Scientist: The target is a four helix bundle protein from Bacteroidales, possibly just one domain of it, and the design is a 76-residue minibinder.

Target: MSTITNFEDLDIWKEARELCKDVRDLIYKNDQFSKDFALRDQLNRSVGSVMDNIAEGFGRGGNKEFMNFLSYSMGSCFEAKSQIYRAFDFQYITPTEKDSMIKKIEILSFKIVAFMKYLRSSNIRGPKYKTHNPDK

Starting binder: MEEFRVKAFKNPNGSFVLFIEDDDGLLMQKFIDKSDPSLEEVFKKLVEKGISPEDAKKILKDIFSNDSDEIEIIIR

The two are predicted to dock like this:
């Protein structure tokens, strides 16, 4: 029976990683999108921040710190969602591509909220790498 | 006697995230879409912990039928 001890094992991190890949593919699928440097870079930064804040929060080793960084990931989810609407309005992506990306972001944001609720309710100091000191 | 806990956090559309933990930490996290029966992995984890297949089905049914948006089941 193995405890989750690496951020790579977190479902929310794995899904944020896939979101980053999907965004990259979406941008470079459309030449105009890939050349809108302002929106392109904003969107990459937003989804990258979702992924990176999950990893950083896990690495800091405390439930309060983890919850704080998860709230930053939530903010970045909403930024990415807003930027997907802009990409659609600029006609860089189809209605189907917009709806698919929005759904992925919404599911990820729900998973992050659920994880924050889990951390708040946990008698164990949440999913972090095991050390012999911090929670004893 | 060892305990483990199943915690579920539901959203209004009926989907939920399920967490399985013991005294040492988090063992599993899984998103469950009510329209997508991806319960097999959760079921296998419960059986691996020594829960009978019959009881594992009952636990999952109880989570689905419970109106609370936060659910905890303690297993010994």
């Amino acid at each position: 029976m193995s405890t989750i001890t690496n951020f790579e094992d977190l479902d929310i991190w794995k899904e944020a990683r896939e979101l980053c890949k999907d965004v990259r593919d979406l941008i470079y699928k459309n030449d105009q999108f890939s050349k809108d440097f302002a929106l392109r870079d904003q969107l990459n930064r937003s989804v990258g921040s979702v992924m990176d804040n999950i990893a950083e929060g896990f690495g800091r080793g405390g439930n309060k710190e983890f919850m704080n960084f998860l709230s930053y990931s939530m903010g970045s989810c909403f930024e990415a969602k807003s930027q997907i609407y802009r990409a659609f309005d600029f006609q860089y992506i189809t209605p189907t591509e917009k709806d698919s990306m929005i759904k992925k972001i919404e599911i990820l944001s729900f998973k992050i909220v659920a994880f924050m609720k889990y951390l708040r309710s946990s008698n164990i100091r949440g999913p972090k790498y095991k050390t012999h000191n911090p929670d004893k | 006697m060892e305990e483990f806990r199943v915690k579920a956090f539901k959203n209004p559309n009926g989907s939920f995230v399920l967490f399985i933990e013991d005294d040492d930490g988090l063992l599993m996290q899984k998103f469950i879409d009510k329209s997508d029966p991806s319960l097999e992995e959760v079921f296998k984890k419960l059986v691996e912990k020594g829960i009978s297949p019959e009881d594992a089905k009952k636990i999952l049914k109880d989570i689905f039928s419970n109106d609370s948006d936060e659910i905890e089941i303690i297993i010994r």

What is the site like?

Colleague: It spans a target helix from Phe110 to Ser121, along with the N-terminal residues and Asp11. The binder meets it mainly with beta strands. All structures and binding effects here are computed, not measured.

Scientist: Would a binder with Q29Y and K49Y beat the starting design?

Colleague: Probably not; it is predicted to fall short. Tyr29, on the third strand, adds a hydrogen bond to target Asp11's backbone and reaches Phe115, while helical Tyr49 keeps lysine's contact with target Met1. But the binder shifts and its Phe9 loses target Ala114, perhaps to accommodate the added bulk.

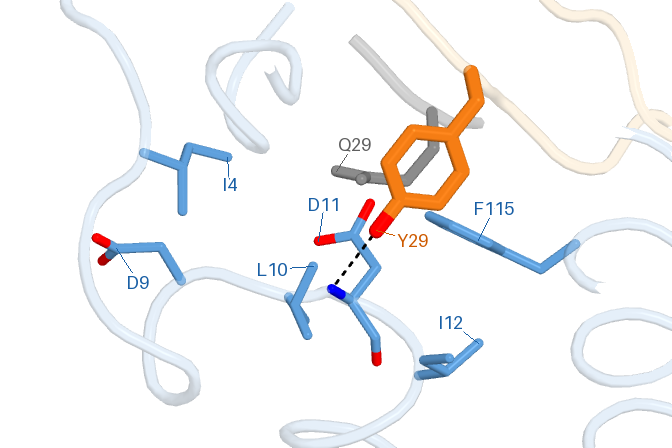
Q29Y near target Asp11 and Phe115, with the old side chain gray, the new one orange and target residues blue. Each close-up shows one of several predicted models, with close polar atoms joined by dashes; only those that persist from model to model count as bonds in the text.

Scientist: Do K7F and F9Y damage binding?

Colleague: No, predicted binding improves, and this becomes the current lead. On the first strand, Phe7 keeps lysine's contact with target Tyr118 and adds Ser121, while Tyr9 retains target Ala114, Lys117 and Tyr118. The pose moves, bringing binder Arg5 and Glu21 to target Asn123. A ring plausibly suits Tyr118 better than a flexible, charged chain, though either substitution could be responsible.

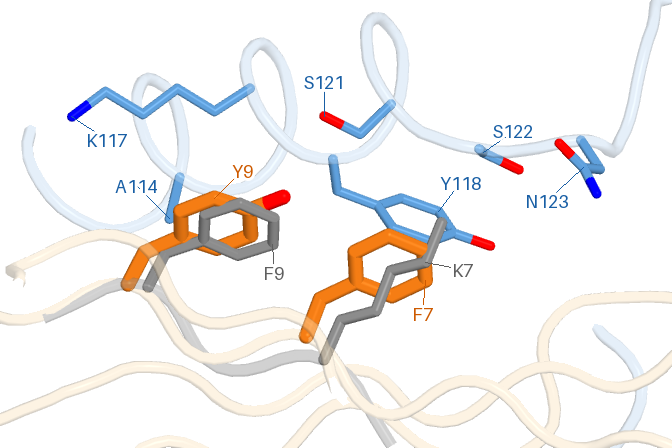
K7F and F9Y beside target Ala114, Lys117, Tyr118 and Ser121.

Scientist: Where does D23Y with L26K land relative to the current lead?

Colleague: Below it, in the predictions. Loop position 23 makes no lasting contact either way. Leu26, on the third strand, nestles against target Ile4, Phe115 and Tyr118 and pairs its backbone with Ile4. Lys26 reaches only Thr3, in a shifted pose, suggesting that this greasy patch disfavors a charge.

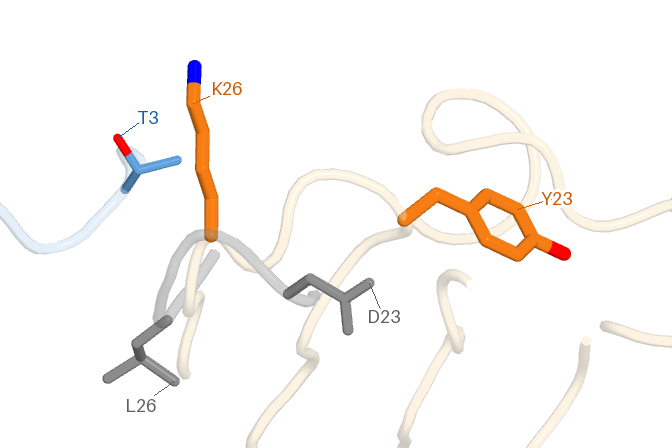
L26K and D23Y with target Thr3, the old binder overlaid on the new pose.

Scientist: Suppose we swap in Q29A. Is that an upgrade?

Colleague: More of a wash, as modelled, so the current lead stays. Gln29 hydrogen-bonds to the backbone of target Asp9 and Asp11, whereas alanine only grazes Ile4, Asp11 and Phi115's neighborhood. Those bonds seem dispensable, or are offset by a new one from binder Tyr9 to target Lys117's backbone.

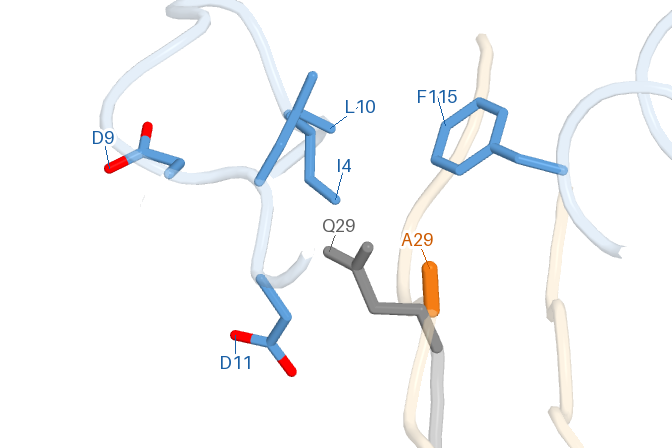
Q29A near target Asp9, Asp11 and Phe115.

Scientist: How would you characterise F7W, K10P and F19Q together?

Colleague: Severely impaired binding is predicted. Trp7 loses target Tyr118, and Pro10 gives up a faint contact with target Phe110. On the second strand, Phe19 covers target Ala114, Phe115 and Tyr118; glutamine offers backbone hydrogen bonds but packs only against Ala114. Lost aromatic packing may explain the drop, although proline also tends to disrupt strands.

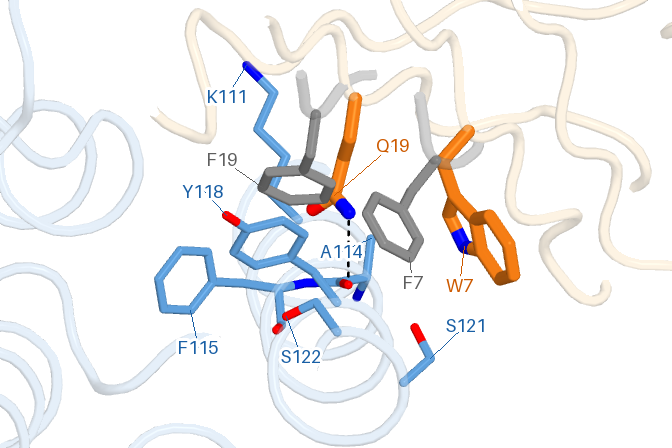
F19Q and F7W near target Ala114, Phe115, Tyr118 and Ser121.

Scientist: If L26N were built alone, would it beat the current lead?

Colleague: Probably not; the prediction is worse. Asn26 turns to target Met1 and Thr3, abandoning Ile4, Phe115, Tyr118 and the backbone pairing. This isolates position 26, and suggests that a polar side chain cannot replace leucine's hydrophobic fit.

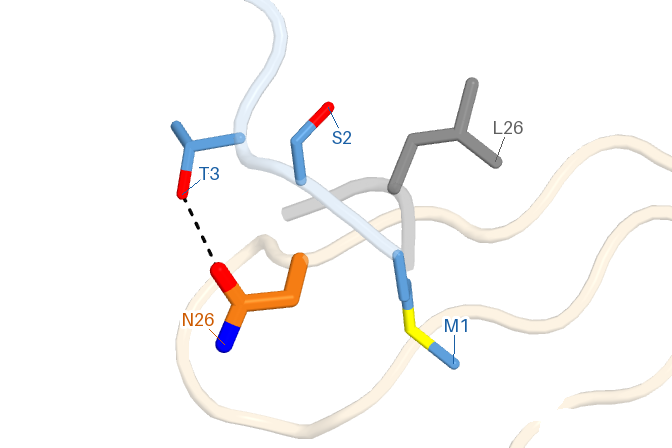
L26N near target Met1, Ser2 and Thr3, the old binder overlaid on the new pose.

Scientist: Do V17M, L27V and Q29A hurt binding?

Colleague: No, modelled binding improves, and all three are carried forward. Met17, on the second strand, keeps target Lys111 and Ala114 but releases Phe110. Val27 meets target Met1, Ala29 sits against target Phe115, and binder Lys30 gains a salt bridge to target Asp11. Q29A alone was neutral, so the benefit probably needs at least one of its companions.

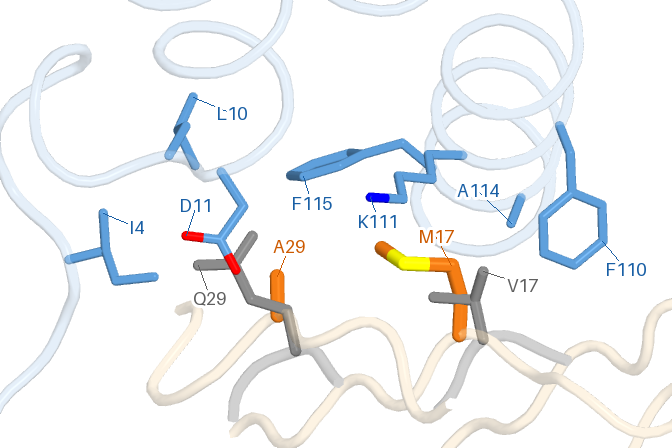
Q29A and V17M near target Asp11, Lys111, Ala114 and Phe115.

Scientist: Where does the mutant with Y9F, L26T and V27L fall?

Colleague: Far below the current lead, by prediction. Phe9 loses tyrosine's hydrogen bonds to the target backbone and slides from Tyr118 toward Phe110. Thr26 touches only target Thr3, while Leu27 takes over Leu26's former contacts. The strand appears to slip by a residue to keep leucine in that patch, possibly at a cost elsewhere.

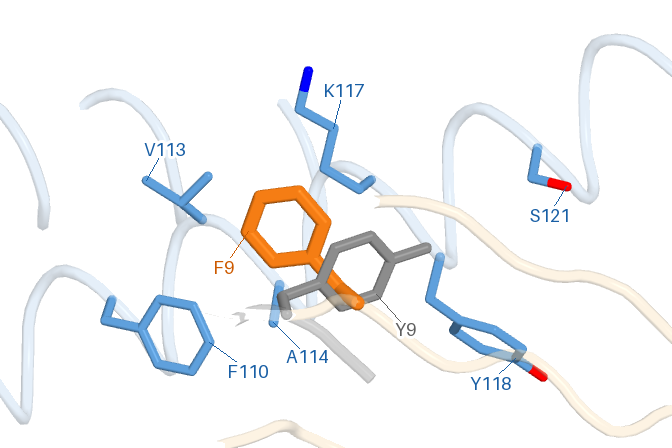
Y9F along target Phe110, Val113, Ala114, Lys117 and Tyr118.

Scientist: Would swapping in Y9W and D22Y be an upgrade?

Colleague: No, a large predicted downgrade. Trp9 trades target Tyr118 and the backbone hydrogen bonds for Phe110. Tyr22, ending the second strand, rests on target Met1, which aspartate only brushes. Binder Glu21 also loses packing against target Ser122. Either larger ring might fit poorly, but the contacts don't settle which.

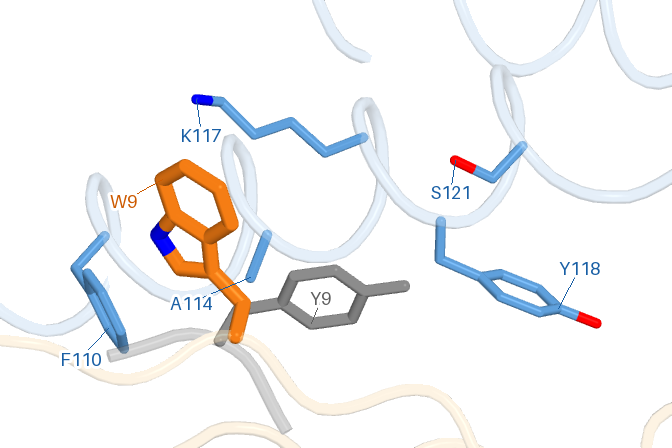
Y9W near target Phe110, Ala114, Lys117 and Tyr118.

Scientist: What is the outcome of E21D, D24E and L46M?

Colleague: Improved predicted binding, giving a new current lead. The shorter Asp21 keeps its hydrogen bond to target Tyr118 but withdraws from Ser122, Asn123 and Ile124. Binder Arg5 now hydrogen-bonds to target Ser121 and Ser122, perhaps using the vacated room, and binder Tyr9 leaves target Tyr118. Loop position 24 still skims target Thr3 and helical position 46 stays off the interface, but no substitution can be credited alone.

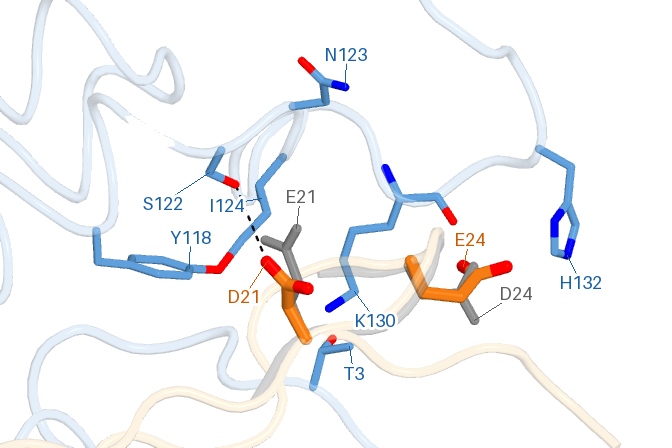
E21D and D24E near target Thr3, Tyr118, Ser122 and Lys130.

Scientist: Would a mutant with E2Q and F31S outdo the current lead?

Colleague: Very unlikely; it is predicted to fall far short. Position 2 has no stable contact before or after. Phe31, on the third strand, lies against target Phe110 and Lys111, and serine scarcely reaches the target. The binder shifts, plausibly because it loses a hydrophobic anchor at that end of the helix.

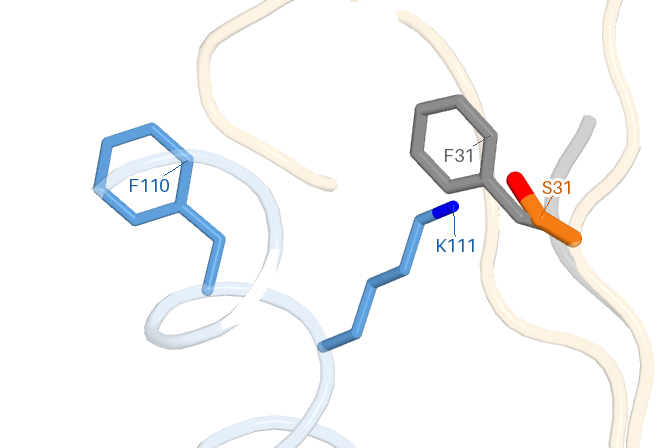
F31S beside target Phe110 and Lys111.

Scientist: Do V27Y and E70D damage binding?

Colleague: They do; predicted binding suffers badly. Tyr27 extends valine's contact with target Met1 to Ser2 and Thr3, and Asp70, on the fourth strand, keeps the salt bridge to target Lys117. Yet the pose moves, separating binder Arg5 from target Ser121 and binder Phe7 from target Lys117. Extra contact at the target's tip may come at the helix's expense.

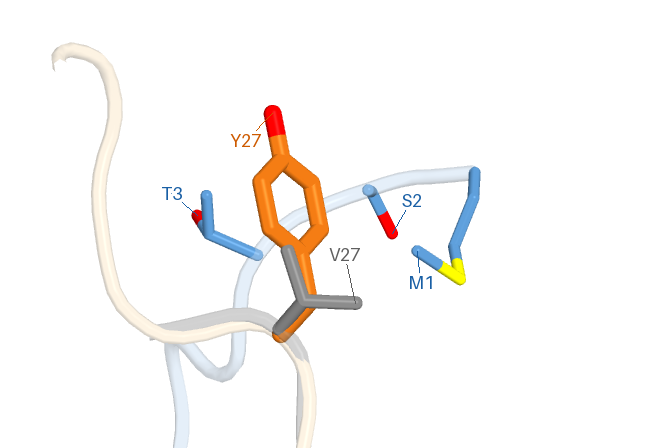
V27Y beside target Met1, Ser2 and Thr3.

Scientist: Where do R5Q, N11R and F19Y land?

Colleague: Far below the current lead, with no reliable binding arrangement predicted. The substitutions remove Arg5, which bonds to target Ser121 and Ser122, place a charge where Asn11 meets target Phe110, and add a hydroxyl to Phe19's hydrophobic contact. Any could matter, but there are no trustworthy new contacts to judge by.

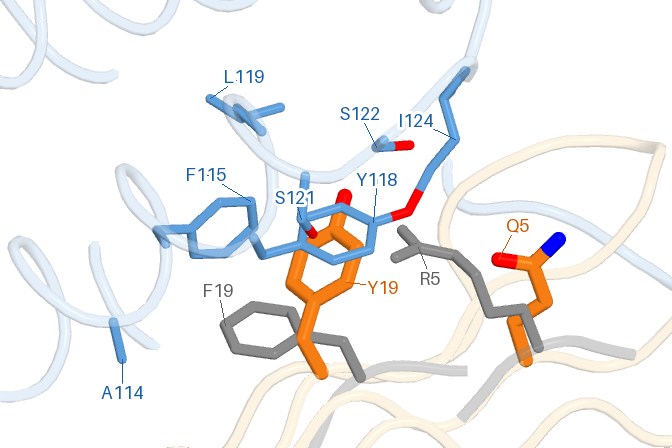
F19Y and R5Q overlaid on the earlier pose, near target Phe115, Tyr118, Ser121 and Ser122.

Scientist: Suppose we try Y9M and E24L. An upgrade?

Colleague: No, the predictions are about even, and neither is kept. Met9 covers the same target residues as tyrosine, Phe110, Val113, Ala114 and Lys117, while Leu24 remains at the fringe by target Thr3. In this design, position 9 apparently doesn't need a ring.

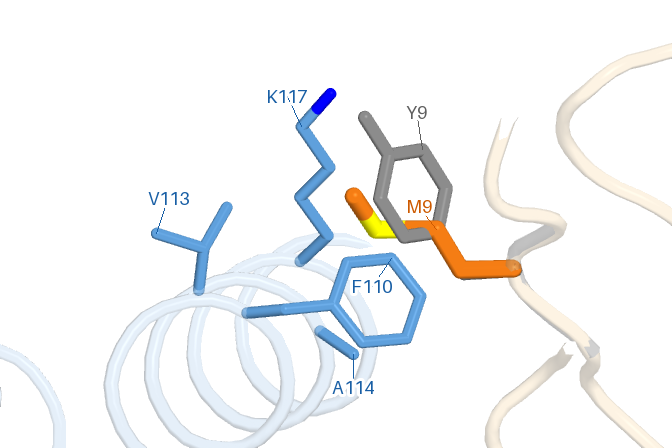
Y9M against target Phe110, Val113, Ala114 and Lys117, the old binder overlaid on the new pose.

Scientist: How would you describe binding with F4Y, L26K and F31N?

Colleague: Greatly impaired, in the models. Tyr4 loses phenylalanine's contact with target Met1, and Asn31 keeps target Lys111 but loses Phe110. Lys26 again retreats to target Thr3, leaving binder Val27 to pair with target Ile4. Each substitution makes a hydrophobic contact more polar, which may explain the drop.

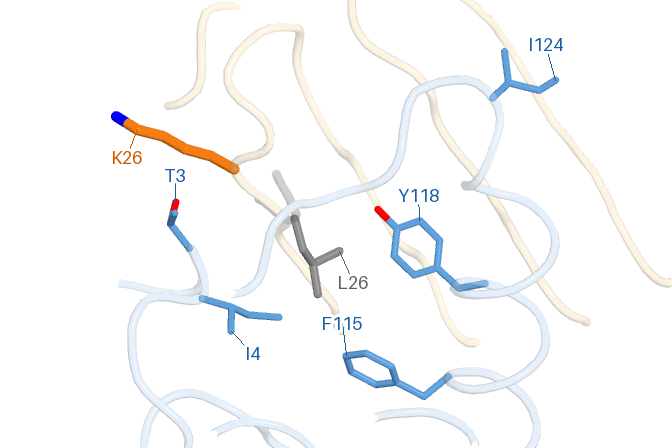
L26K near target Thr3, Ile4, Phe115 and Tyr118.

Scientist: Would F4V with F7V beat the current lead?

Colleague: Probably not; predicted binding is weaker. Both first-strand positions lose touch with the target: Met1 for position 4, and Lys117, Tyr118 and Ser121 for position 7. Valine suits a strand but seems too short to span these gaps.

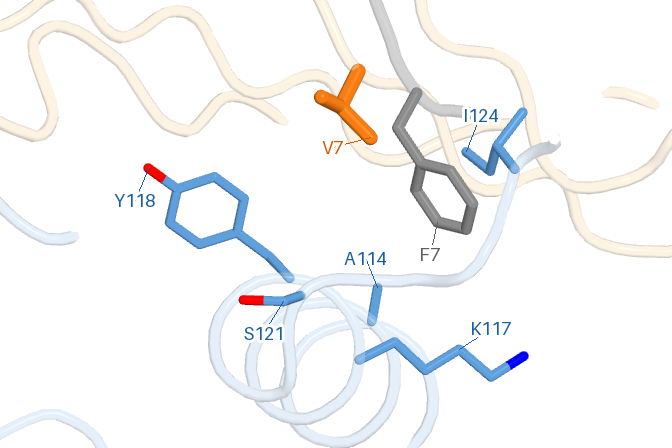
F7V near target Lys117, Tyr118 and Ser121.

Scientist: Are N11Y and F19I harmful to binding?

Colleague: Yes, predicted binding drops sharply. Tyr11 stays on target Phe110 and adds a hydrogen bond to its backbone. Ile19 holds target Phe115 and Tyr118 but loses Ala114, and the pose shifts. A branched chain may not replace a flat ring here, though Tyr11 could share the blame.

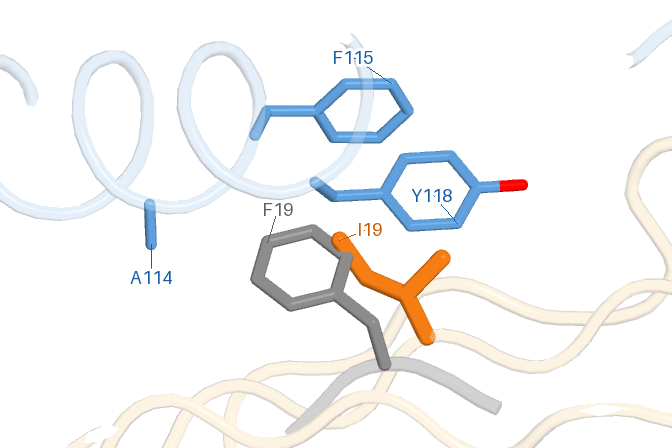
F19I against target Ala114, Phe115 and Tyr118.

Scientist: Where does M28L land?

Colleague: Above the current lead in the predictions, so it is kept. Both side chains at this third-strand position only graze target Ile4, and binder Asp22 gains a hydrogen bond to target Met1's backbone. Leucine may steady the sheet, but its own contacts don't explain the gain.

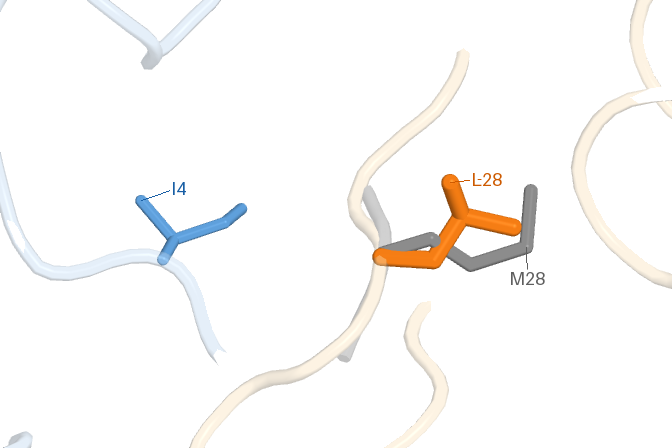
M28L near target Ile4.

Scientist: Which design is best overall?

Colleague: That last mutant, which is predicted to bind far better than the start, with a confidently modelled interface. It carries K7F, F9Y, V17M, E21D, D24E, L27V, M28L, Q29A and L46M.

Final binder: MEEFRVFAYKNPNGSFMLFIDDDEGLVLAKFIDKSDPSLEEVFKKMVEKGISPEDAKKILKDIFSNDSDEIEIIIR

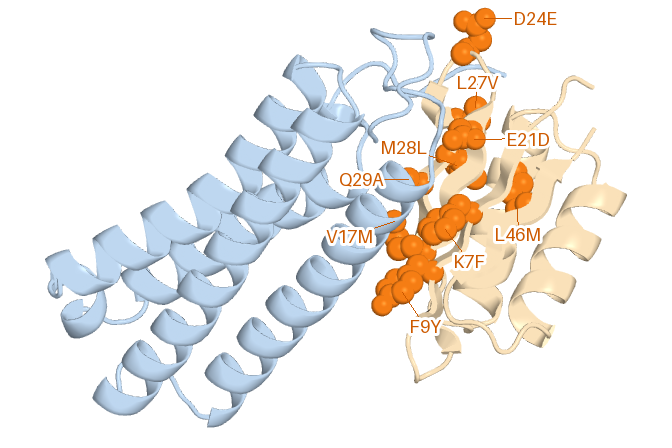
The final complex, with the target pale blue, the binder pale orange and side chains that differ from the start as orange spheres.

Scientist: So what does this target want from a binder?

Colleague: The predictions favor a hydrophobic sheet laid across the target helix. The clearest case is binder Leu26, fitting against target Ile4, Phe115 and Tyr118 while pairing with Ile4's backbone. They also favor phenylalanine at binder positions 7, 19 and 31, covering the helix from target Ser121 back to Phe110, though that evidence comes from combined substitutions. Position 9 accepts tyrosine or methionine, and 29 can be small.

Polar contacts border this core in the final model: binder Arg5 with target Ser121 and Ser122, binder Asp21 with target Tyr118, and salt bridges from binder Glu24, Lys30 and Glu70 to target Lys130, Asp11 and Lys117, respectively.

The models argue against polar residues at binder positions 26 and 31, replacing Phe19, or shrinking Phe7. Mutants with tyrosine at 22, 27 or 29 also fare worse, so added local contact is a poor guide when it disturbs the rest of the interface.